Mutating a minibinder against an SRPBCC family protein

Target, an SRPBCC family protein: MILLAKKDITLNVDTEKAYSYLTNMENYGDWFPGVSSIASANNLAHSAVGKKYTEHLTLPTGESTLTIEVTRSEQNTAFYTEGDLHPLYPAMAMTFKRLNKNDTQFTIEYFSRSQEATLNQGMLSSLQNDLSERLDIAETNLQRIFA

Starting binder, 80 residues: MIERLLERIDEVSNASEENYEIRQRRFGSGEYKNSFLLWLESAQLKDEAEKVENDPDLTEEEKEKKLEELEKKLEILESQ

Computed backbone of the complex, before any changes:
């Protein structure tokens, strides 16, 4: 996998509440910039392995969708998803570490599951910069949400 | 046809990278076209064009018609 972006974020919230909020991907657009629409695509609980969401994209030639699937979940500790968006095939990893009763370190990482030779190398750097910028905004948004 | 189509797709991909970096420096995220989406869709068109060309179930006439449909999408990307 190719690392696209990573950020460690300190949140003033207990770990159980952080996990519950962040692993509900229907909340994703409230804190991660650029998400236009995302909704549950099956009846599993949020954070359950196999839970799916449909995210809608507006492409230059028309609308498209991608499916996001929860592939690993460890209660209050870890949450992993994969997307079926060719040719990027994104993955996201969330990890949670209790710092104390009221504070959590939230680590979020984005990956491409594609081989490096498959991706356009010049655009890879630009994508990495864009996602890092989005994570800086997400940090600000999450710190407001849990303020 | 396929070779020229692939070259034009690569040109869109390269232009979108240049435009993305310039706009990020100048305006931040709020005012630029989504050059990442242009890159993404150009990559999807390239893959689709190669699949059409290599599809053993298509006649040459069917391949040409499908590649013409892809060219129409490419014209949209080129106009961005």

The target site combined loops around Pro60, Thr61 and Leu85 to Tyr89 with Asn120 and a helical stretch running from hydrophobic Met123 and Leu127 to charged Asp130, Glu133 and Arg134. The binder met it mainly with helix 2, supported by helices 1 and 3. All structures and outcomes here were predicted, not measured. Below, target residues are marked as such, and all others are the binder's.

Mutant 1 was Tyr20Phe + Ile76Leu + Leu77Phe. In helix 1, Tyr20 lay against target Met123 and Ser126, hydrogen bonding to the latter's backbone. In helix 3, Ile76 touched target Thr61, and Leu77 target Pro60 and Thr61. As I read the prediction, this was a large loss for binding. No reliable pose emerged. The missing hydroxyl or the reshaped helix 3 side chains could have been responsible.

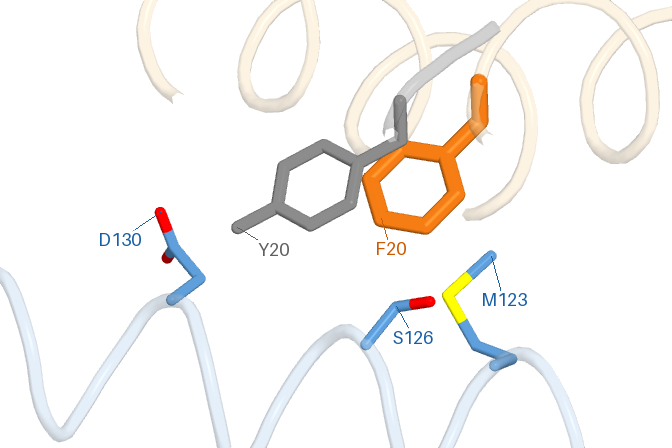
Tyr20Phe, with the old side chain gray, the new one orange, and target Met123, Ser126 and Asp130 blue. Each close-up shows one of several predicted models, with close polar atoms joined by dashes; some don't hold up in repeat predictions, and the text doesn't count them.

Mutant 2 was Phe27Thr + Asp47Lys. Loop residue Phe27 had no lasting contact, while Asp47 in helix 2 rested on target His86. The predicted consequence was strengthened binding, and this became the baseline. Lys47 kept that contact and hydrogen bonded to target Tyr89, plausibly through its longer reach, though neither mutation was tested alone. Lys33 also came near the like charge of target Arg134.

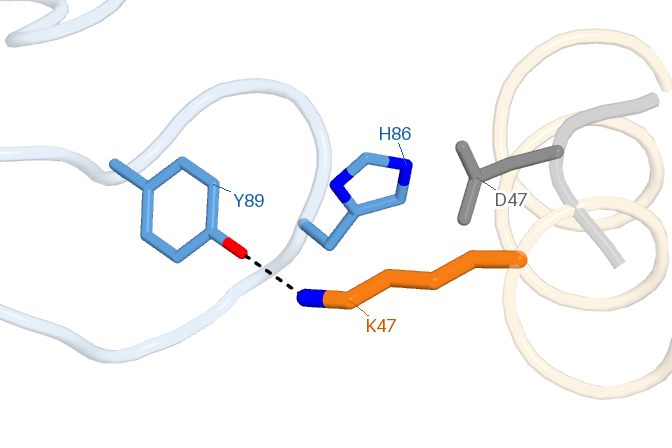
Asp47Lys with target His86 and Tyr89.

Mutant 3 was Glu17Ala + Tyr32Lys. Glu17 in helix 1 hydrogen bonded to target Asn120, and loop residue Tyr32 touched target Ser126 and bonded to target Asp130. As a variant of the baseline, it was predicted to bind about equally well, and was not kept. Ala17 only grazed target Asn120 and Met123, and Lys32 found no regular partner, suggesting that the old bonds were dispensable here.

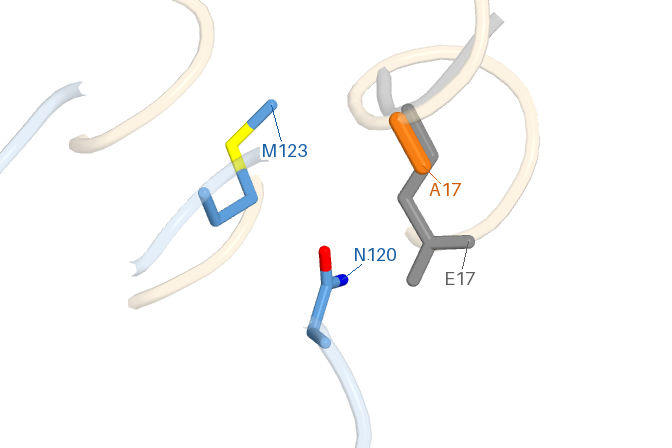
Glu17Ala with target Asn120 and Met123.

Mutant 4 was Glu17Gln + Phe36Tyr + Glu41Pro + Lys73Phe. Glu17 bonded to target Asn120. In helix 2, Phe36 covered target Met123 and Leu127, while Glu41 touched target Leu59 and hydrogen bonded to the backbone and side chain of target Thr61, which Lys73 in helix 3 brushed. The expected effect on affinity was strongly detrimental. The complex could not be placed with confidence. Proline probably distorted helix 2 and could not replace glutamate's bonds, though the other mutations may have contributed.

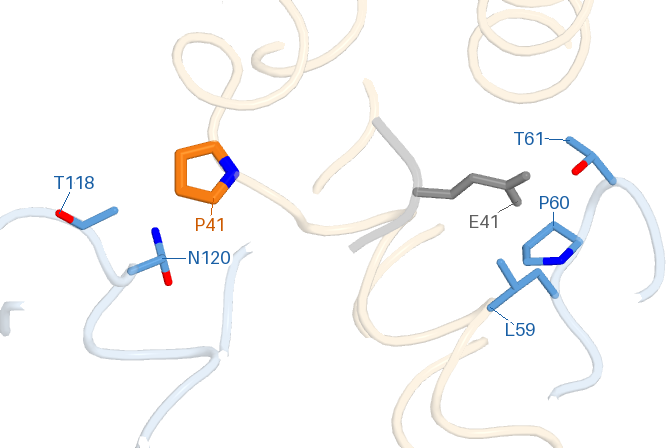
Glu41Pro, laid onto the earlier design's pose, with target Leu59, Pro60, Thr61, Thr118 and Asn120.

Mutant 5 was Gln24Ser + Leu38Val. Loop residue Gln24 had no persistent partner in this baseline, and Leu38 in helix 2 sat on target Pro60. By prediction, the pair likely made a tighter binder, and it became the baseline. Val38 kept its contact, Ser24 skimmed target Ser126, Trp39 gained target Leu88, and Tyr32 stopped packing against target Asp130. Smaller side chains may have let helix 2 settle better.

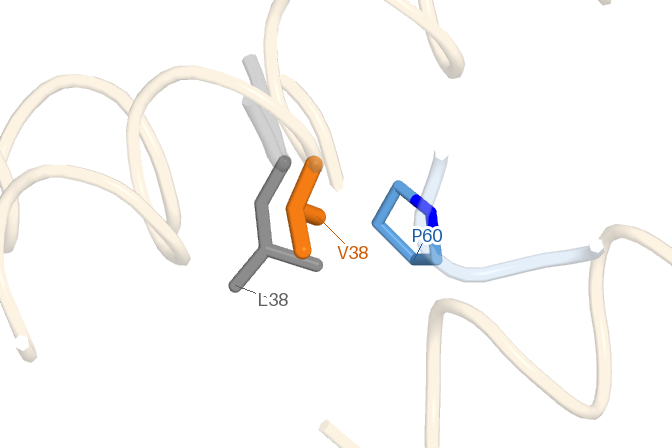
Leu38Val with target Pro60.

Mutant 6 was Lys33Arg + Leu77Arg. Loop residue Lys33 made no consistent contact, and Leu77 covered target Pro60 and Thr61. To my eye, the prediction showed a large loss for binding. There was no dependable pose. A charge in place of leucine's nonpolar packing was a plausible cause, but Arg33 could not be cleared.

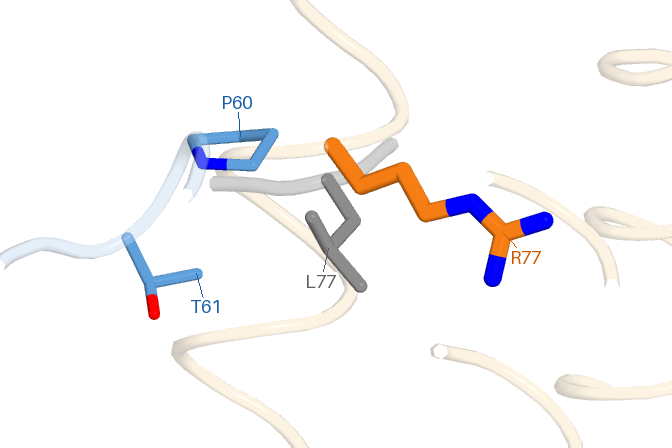
Leu77Arg, laid onto the earlier design's pose, with target Pro60 and Thr61.

Mutant 7 was Glu17Gln + Trp39Tyr + Leu40Gly + Glu41Thr. Glu17 bonded to target Asn120 and Glu41 to target Thr61. In helix 2, Trp39 spanned target Pro87, Leu88, Leu119 and Met123, and Leu40 met target Leu85, Pro87 and Leu88. The computed consequence was greatly weakened binding, with the pose unresolved. Shrinking three adjacent interface residues probably stripped away packing, and glycine may also have loosened the helix.

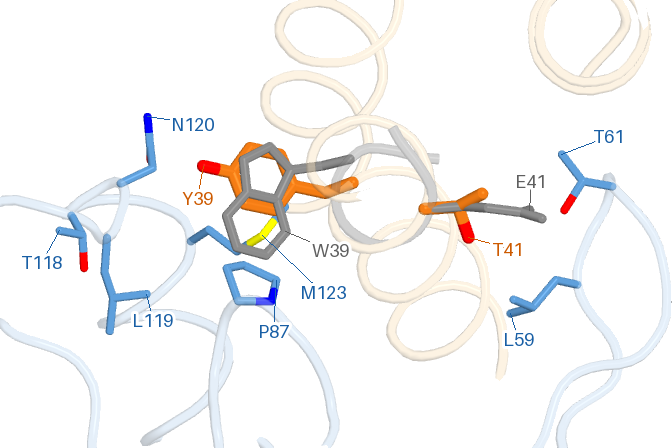
Trp39Tyr + Glu41Thr with target Leu59, Thr61, Pro87, Thr118, Leu119, Asn120 and Met123.

Mutant 8 was Asn14Lys + Glu18Lys + Ser42Ala, at positions in helices 1 and 2 without sustained target contact. As a variant of the baseline, it was a stronger binder in the model and was carried forward. The new residues also stayed clear, while Tyr32 regained packing with target Asp130 and Glu17 lost packing with target Asn120. These contacts did not explain the gain, though alanine may have steadied helix 2.

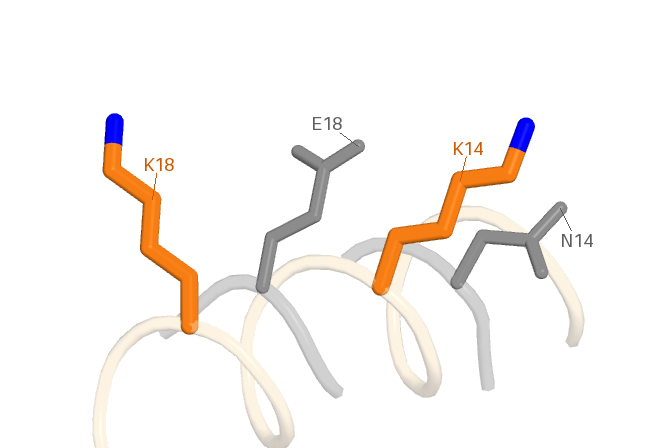
Asn14Lys + Glu18Lys, with no target residue near enough to draw.

Mutant 9 was Leu37Ile + Ile76Thr. Leu37 in helix 2 leaned on target Pro60, and Ile76 on target Thr61. The predicted effect on affinity was severely detrimental, and no trustworthy pose was found. Altered branching at 37 and added polarity at 76 may have spoiled the fit around this target loop.

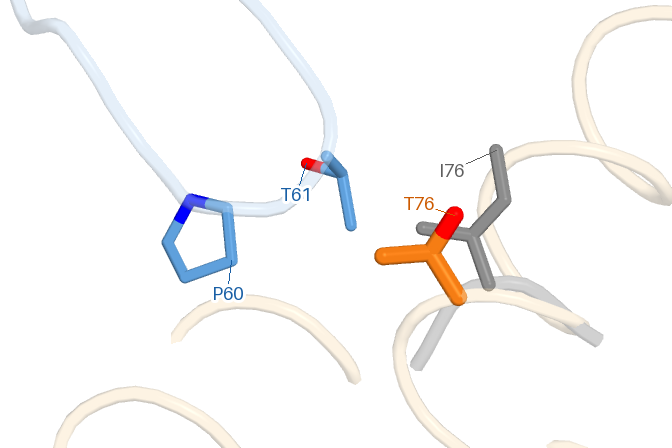
Ile76Thr with target Pro60 and Thr61.

Mutant 10 was Ser13Lys + Asp57Asn. Neither Ser13 in helix 1 nor loop residue Asp57 engaged the target. The pair likely left modelled binding neither tighter nor looser, and the baseline stood. The replacements made no stable contact either, which fitted the result.

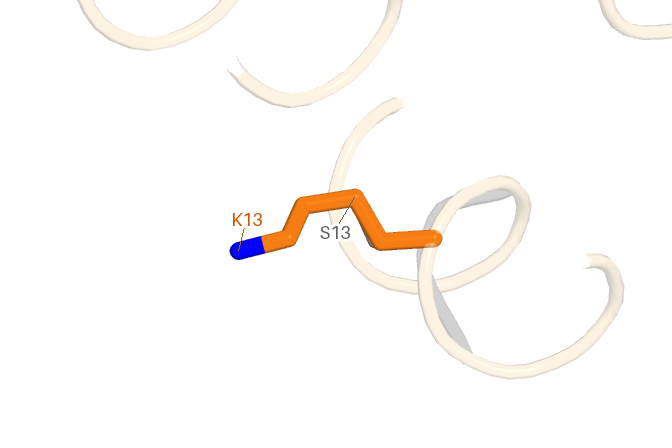
Ser13Lys, with no target residue near enough to draw.

Mutant 11 was Arg4Glu + Asn19Ser + Arg23Asn + Asp57Asn, at helix 1 and loop positions lacking regular target partners. As I saw it, this was a predicted gain for binding, and it became the baseline. None of the new residues engaged the target. However, Tyr32 moved from target Asp130 to target Arg134, which also gained a hydrogen bond from the Gly30 backbone and no longer lay near Lys33. An indirect loop rearrangement may have helped.

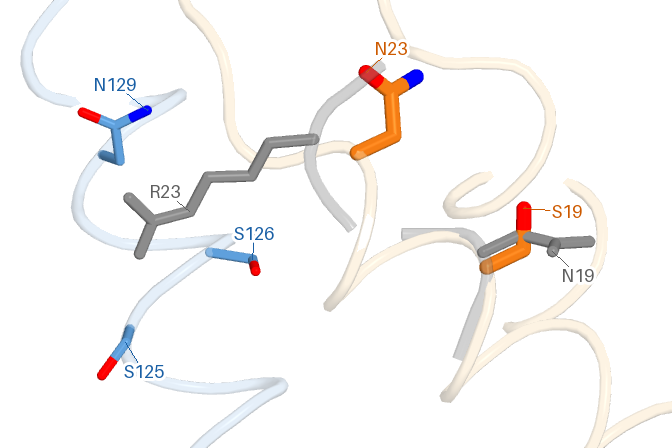
Arg23Asn + Asn19Ser with target Ser125, Ser126 and Asn129.

Mutant 12 was Lys33Tyr + Glu41Asp. Lys33 now formed a salt bridge with target Asp130, and Glu41 still bonded to target Thr61. The modelled consequence was sharply weakened binding. Asp41 retained those bonds, but Tyr33 lay against target Arg134, which Gly30 and Tyr32 let go, and Gln44 lost packing with target His86. Losing the salt bridge was a plausible cost, and the shorter aspartate may also have shifted helix 2.

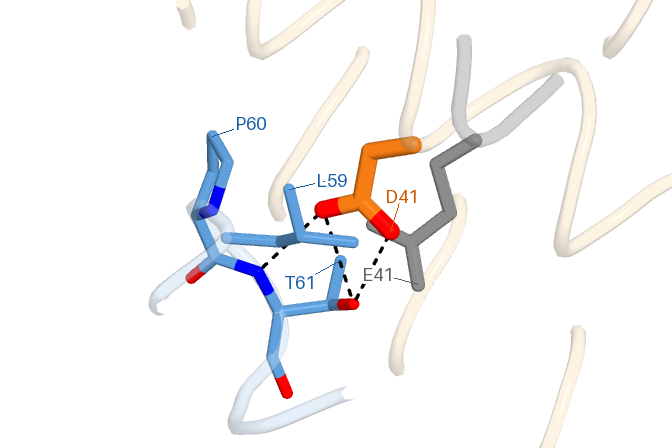
Glu41Asp with target Leu59, Pro60 and Thr61.

Mutant 13 was Arg25Thr + Gln80Val. Loop residue Arg25 just reached target Asn129, and the terminal Gln80 rested on target Pro60. Beside the baseline, it was predicted to be a much weaker binder. Neither replacement held a contact, although such modest losses did not fully explain so large a drop.

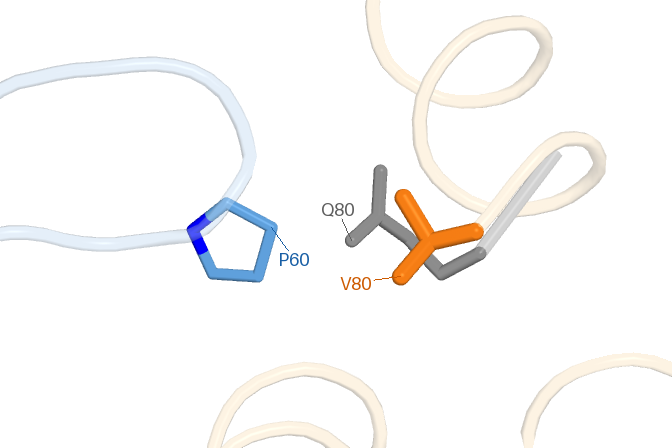
Gln80Val with target Pro60.

Mutant 14 was Leu40Ala + Gln80Glu. Leu40 touched target Leu85, and Gln80 target Pro60. The computed effect on affinity was highly detrimental. Glu80 kept its contact, but Ala40 only grazed target His86 and Pro87. Among other shifts, Leu37 left target Pro60 and Gly30 lost its bond. Alanine probably left a hydrophobic gap, though the added charge at 80 could also have mattered.

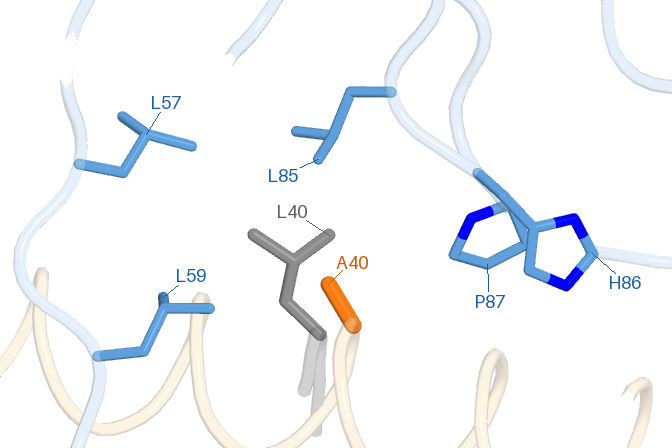
Leu40Ala with target Leu57, Leu59, Leu85, His86 and Pro87.

Mutant 15 was Glu17Asp + Glu21Phe + Leu40Val + Ile76Val. Both helix 1 glutamates bonded to target Asn120, and Glu21 also touched target Gly122 and bonded to the target Met123 backbone. Leu40 met target Leu85, and Ile76 target Thr61. In the model, these likely made a far looser binder. Asp17 kept its bond and Val76 its contact, but Phe21 merely brushed target Ser126, Val40 moved to target Pro87, and Tyr20 lost a bond to target Asp130. The missing Glu21 bonds and shorter reach at 40 were plausible causes.

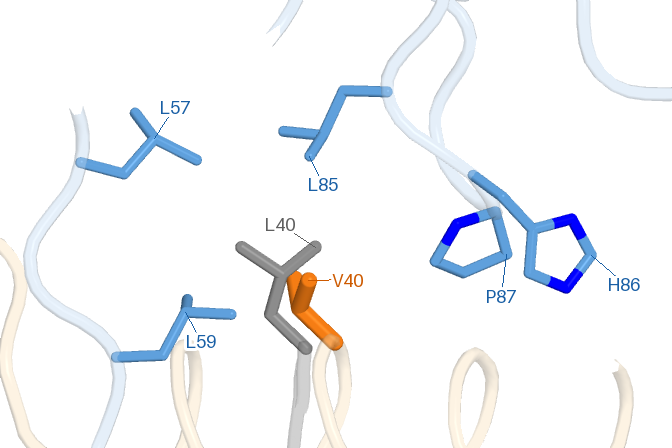
Leu40Val with target Leu57, Leu59, Leu85, His86 and Pro87.

Mutant 16 was Glu17Trp + Glu21Tyr, changing the same glutamates beside target Asn120 and Met123. I read the prediction as a large loss for binding. Trp17 still reached both residues, but Tyr21 had no firm contact, Tyr20 lost its bond to target Asp130, and Gly30 and Tyr32 lost contacts with target Arg134. As in mutant 15, a ring at 21 seemed unable to replace the hydrogen-bonding carboxylate.

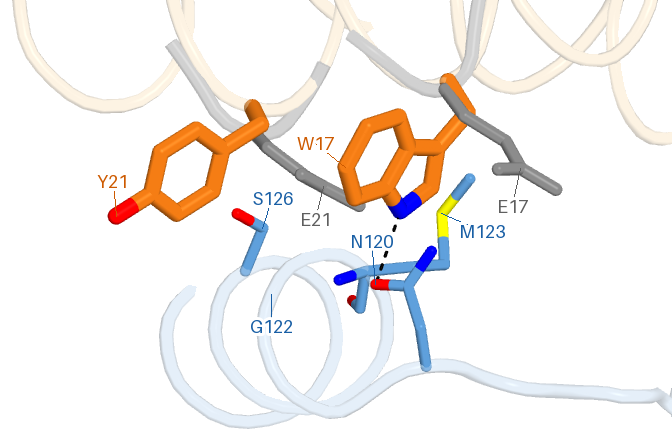
Glu17Trp + Glu21Tyr with target Asn120, Gly122, Met123 and Ser126.

Mutant 17 was Glu41Val + Leu77Glu. Glu41 bonded to target Thr61, and Leu77 lay over target Pro60 and Thr61. The expected consequence was drastically weakened binding, without a credible pose. Valine has no hydrogen-bonding side chain and glutamate is a poor substitute for nonpolar packing, so either could have been at fault.

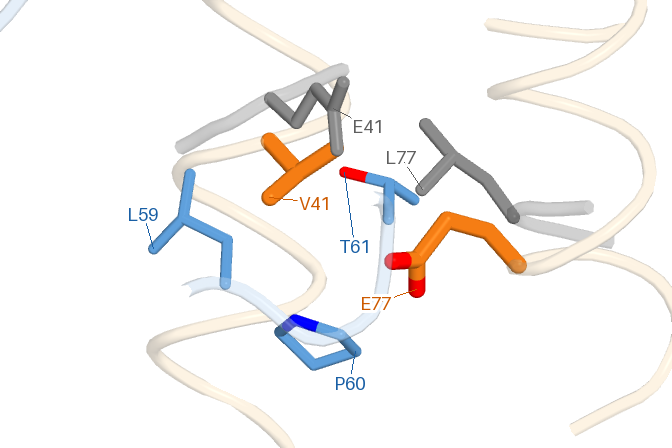
Glu41Val + Leu77Glu with target Leu59, Pro60 and Thr61.

Mutant 18 was Glu31Tyr + Lys33Arg. Loop residue Glu31 lightly touched target Arg134, and Lys33 paired with target Asp130. As a variant of the baseline, it was predicted to be a weaker binder. Tyr31 made no lasting contact. Arg33 kept the salt bridge but approached target Arg134, which lost its Gly30 bond and Tyr32 packing. Repulsion between the arginines may have unsettled the loop.

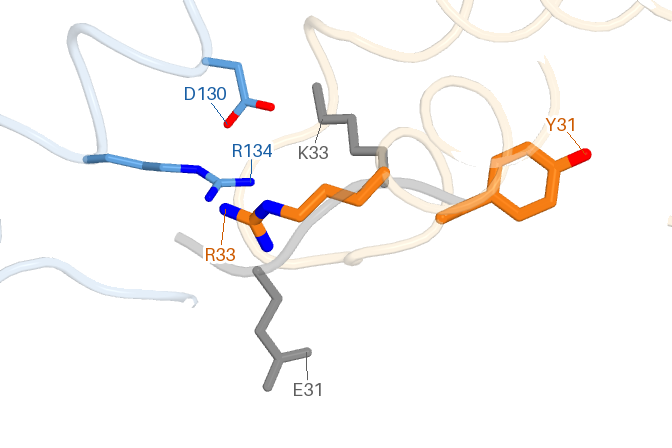
Lys33Arg + Glu31Tyr with target Asp130 and Arg134.

The best design was mutant 11, which also carried the mutations of mutants 2, 5 and 8. It had a confidently modelled interface and was predicted to bind far better than the start.

Final binder: MIEELLERIDEVSKASEKSYEINSRRTGSGEYKNSFLVWLEAAQLKKEAEKVENDPNLTEEEKEKKLEELEKKLEILESQ

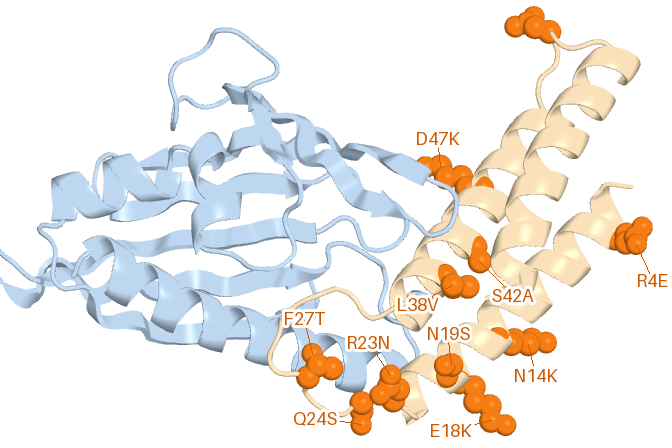
The final complex, with the target pale blue, the binder pale orange, and side chains that differ from the start as orange spheres.

The predictions favored a hydrophobic helix 2 face, with Phe36, Trp39 and a full-sized Leu40 against the patch formed by target Leu85, Pro87, Leu88, Met123 and Leu127. Around target Pro60 and Thr61, they favored hydrogen-bonding Glu41 amid aliphatic Leu37, Ile76 and Leu77, with Gln80 alongside. Polar partners completed the interface: Glu21 at target Asn120, Lys47 at target Tyr89, Tyr20 and Lys33 at target Asp130, Arg26 at target Asp136, and loop backbone at target Glu133 and Arg134.

Because mutations came in groups, blame for any one remained an inference. With that caution, the predictions argued against rings at 21, tyrosine or arginine at 33, smaller residues at 40, replacing Glu41 or Gln80, and adding charge, polarity or a new shape to the aliphatic residues around target Pro60 and Thr61.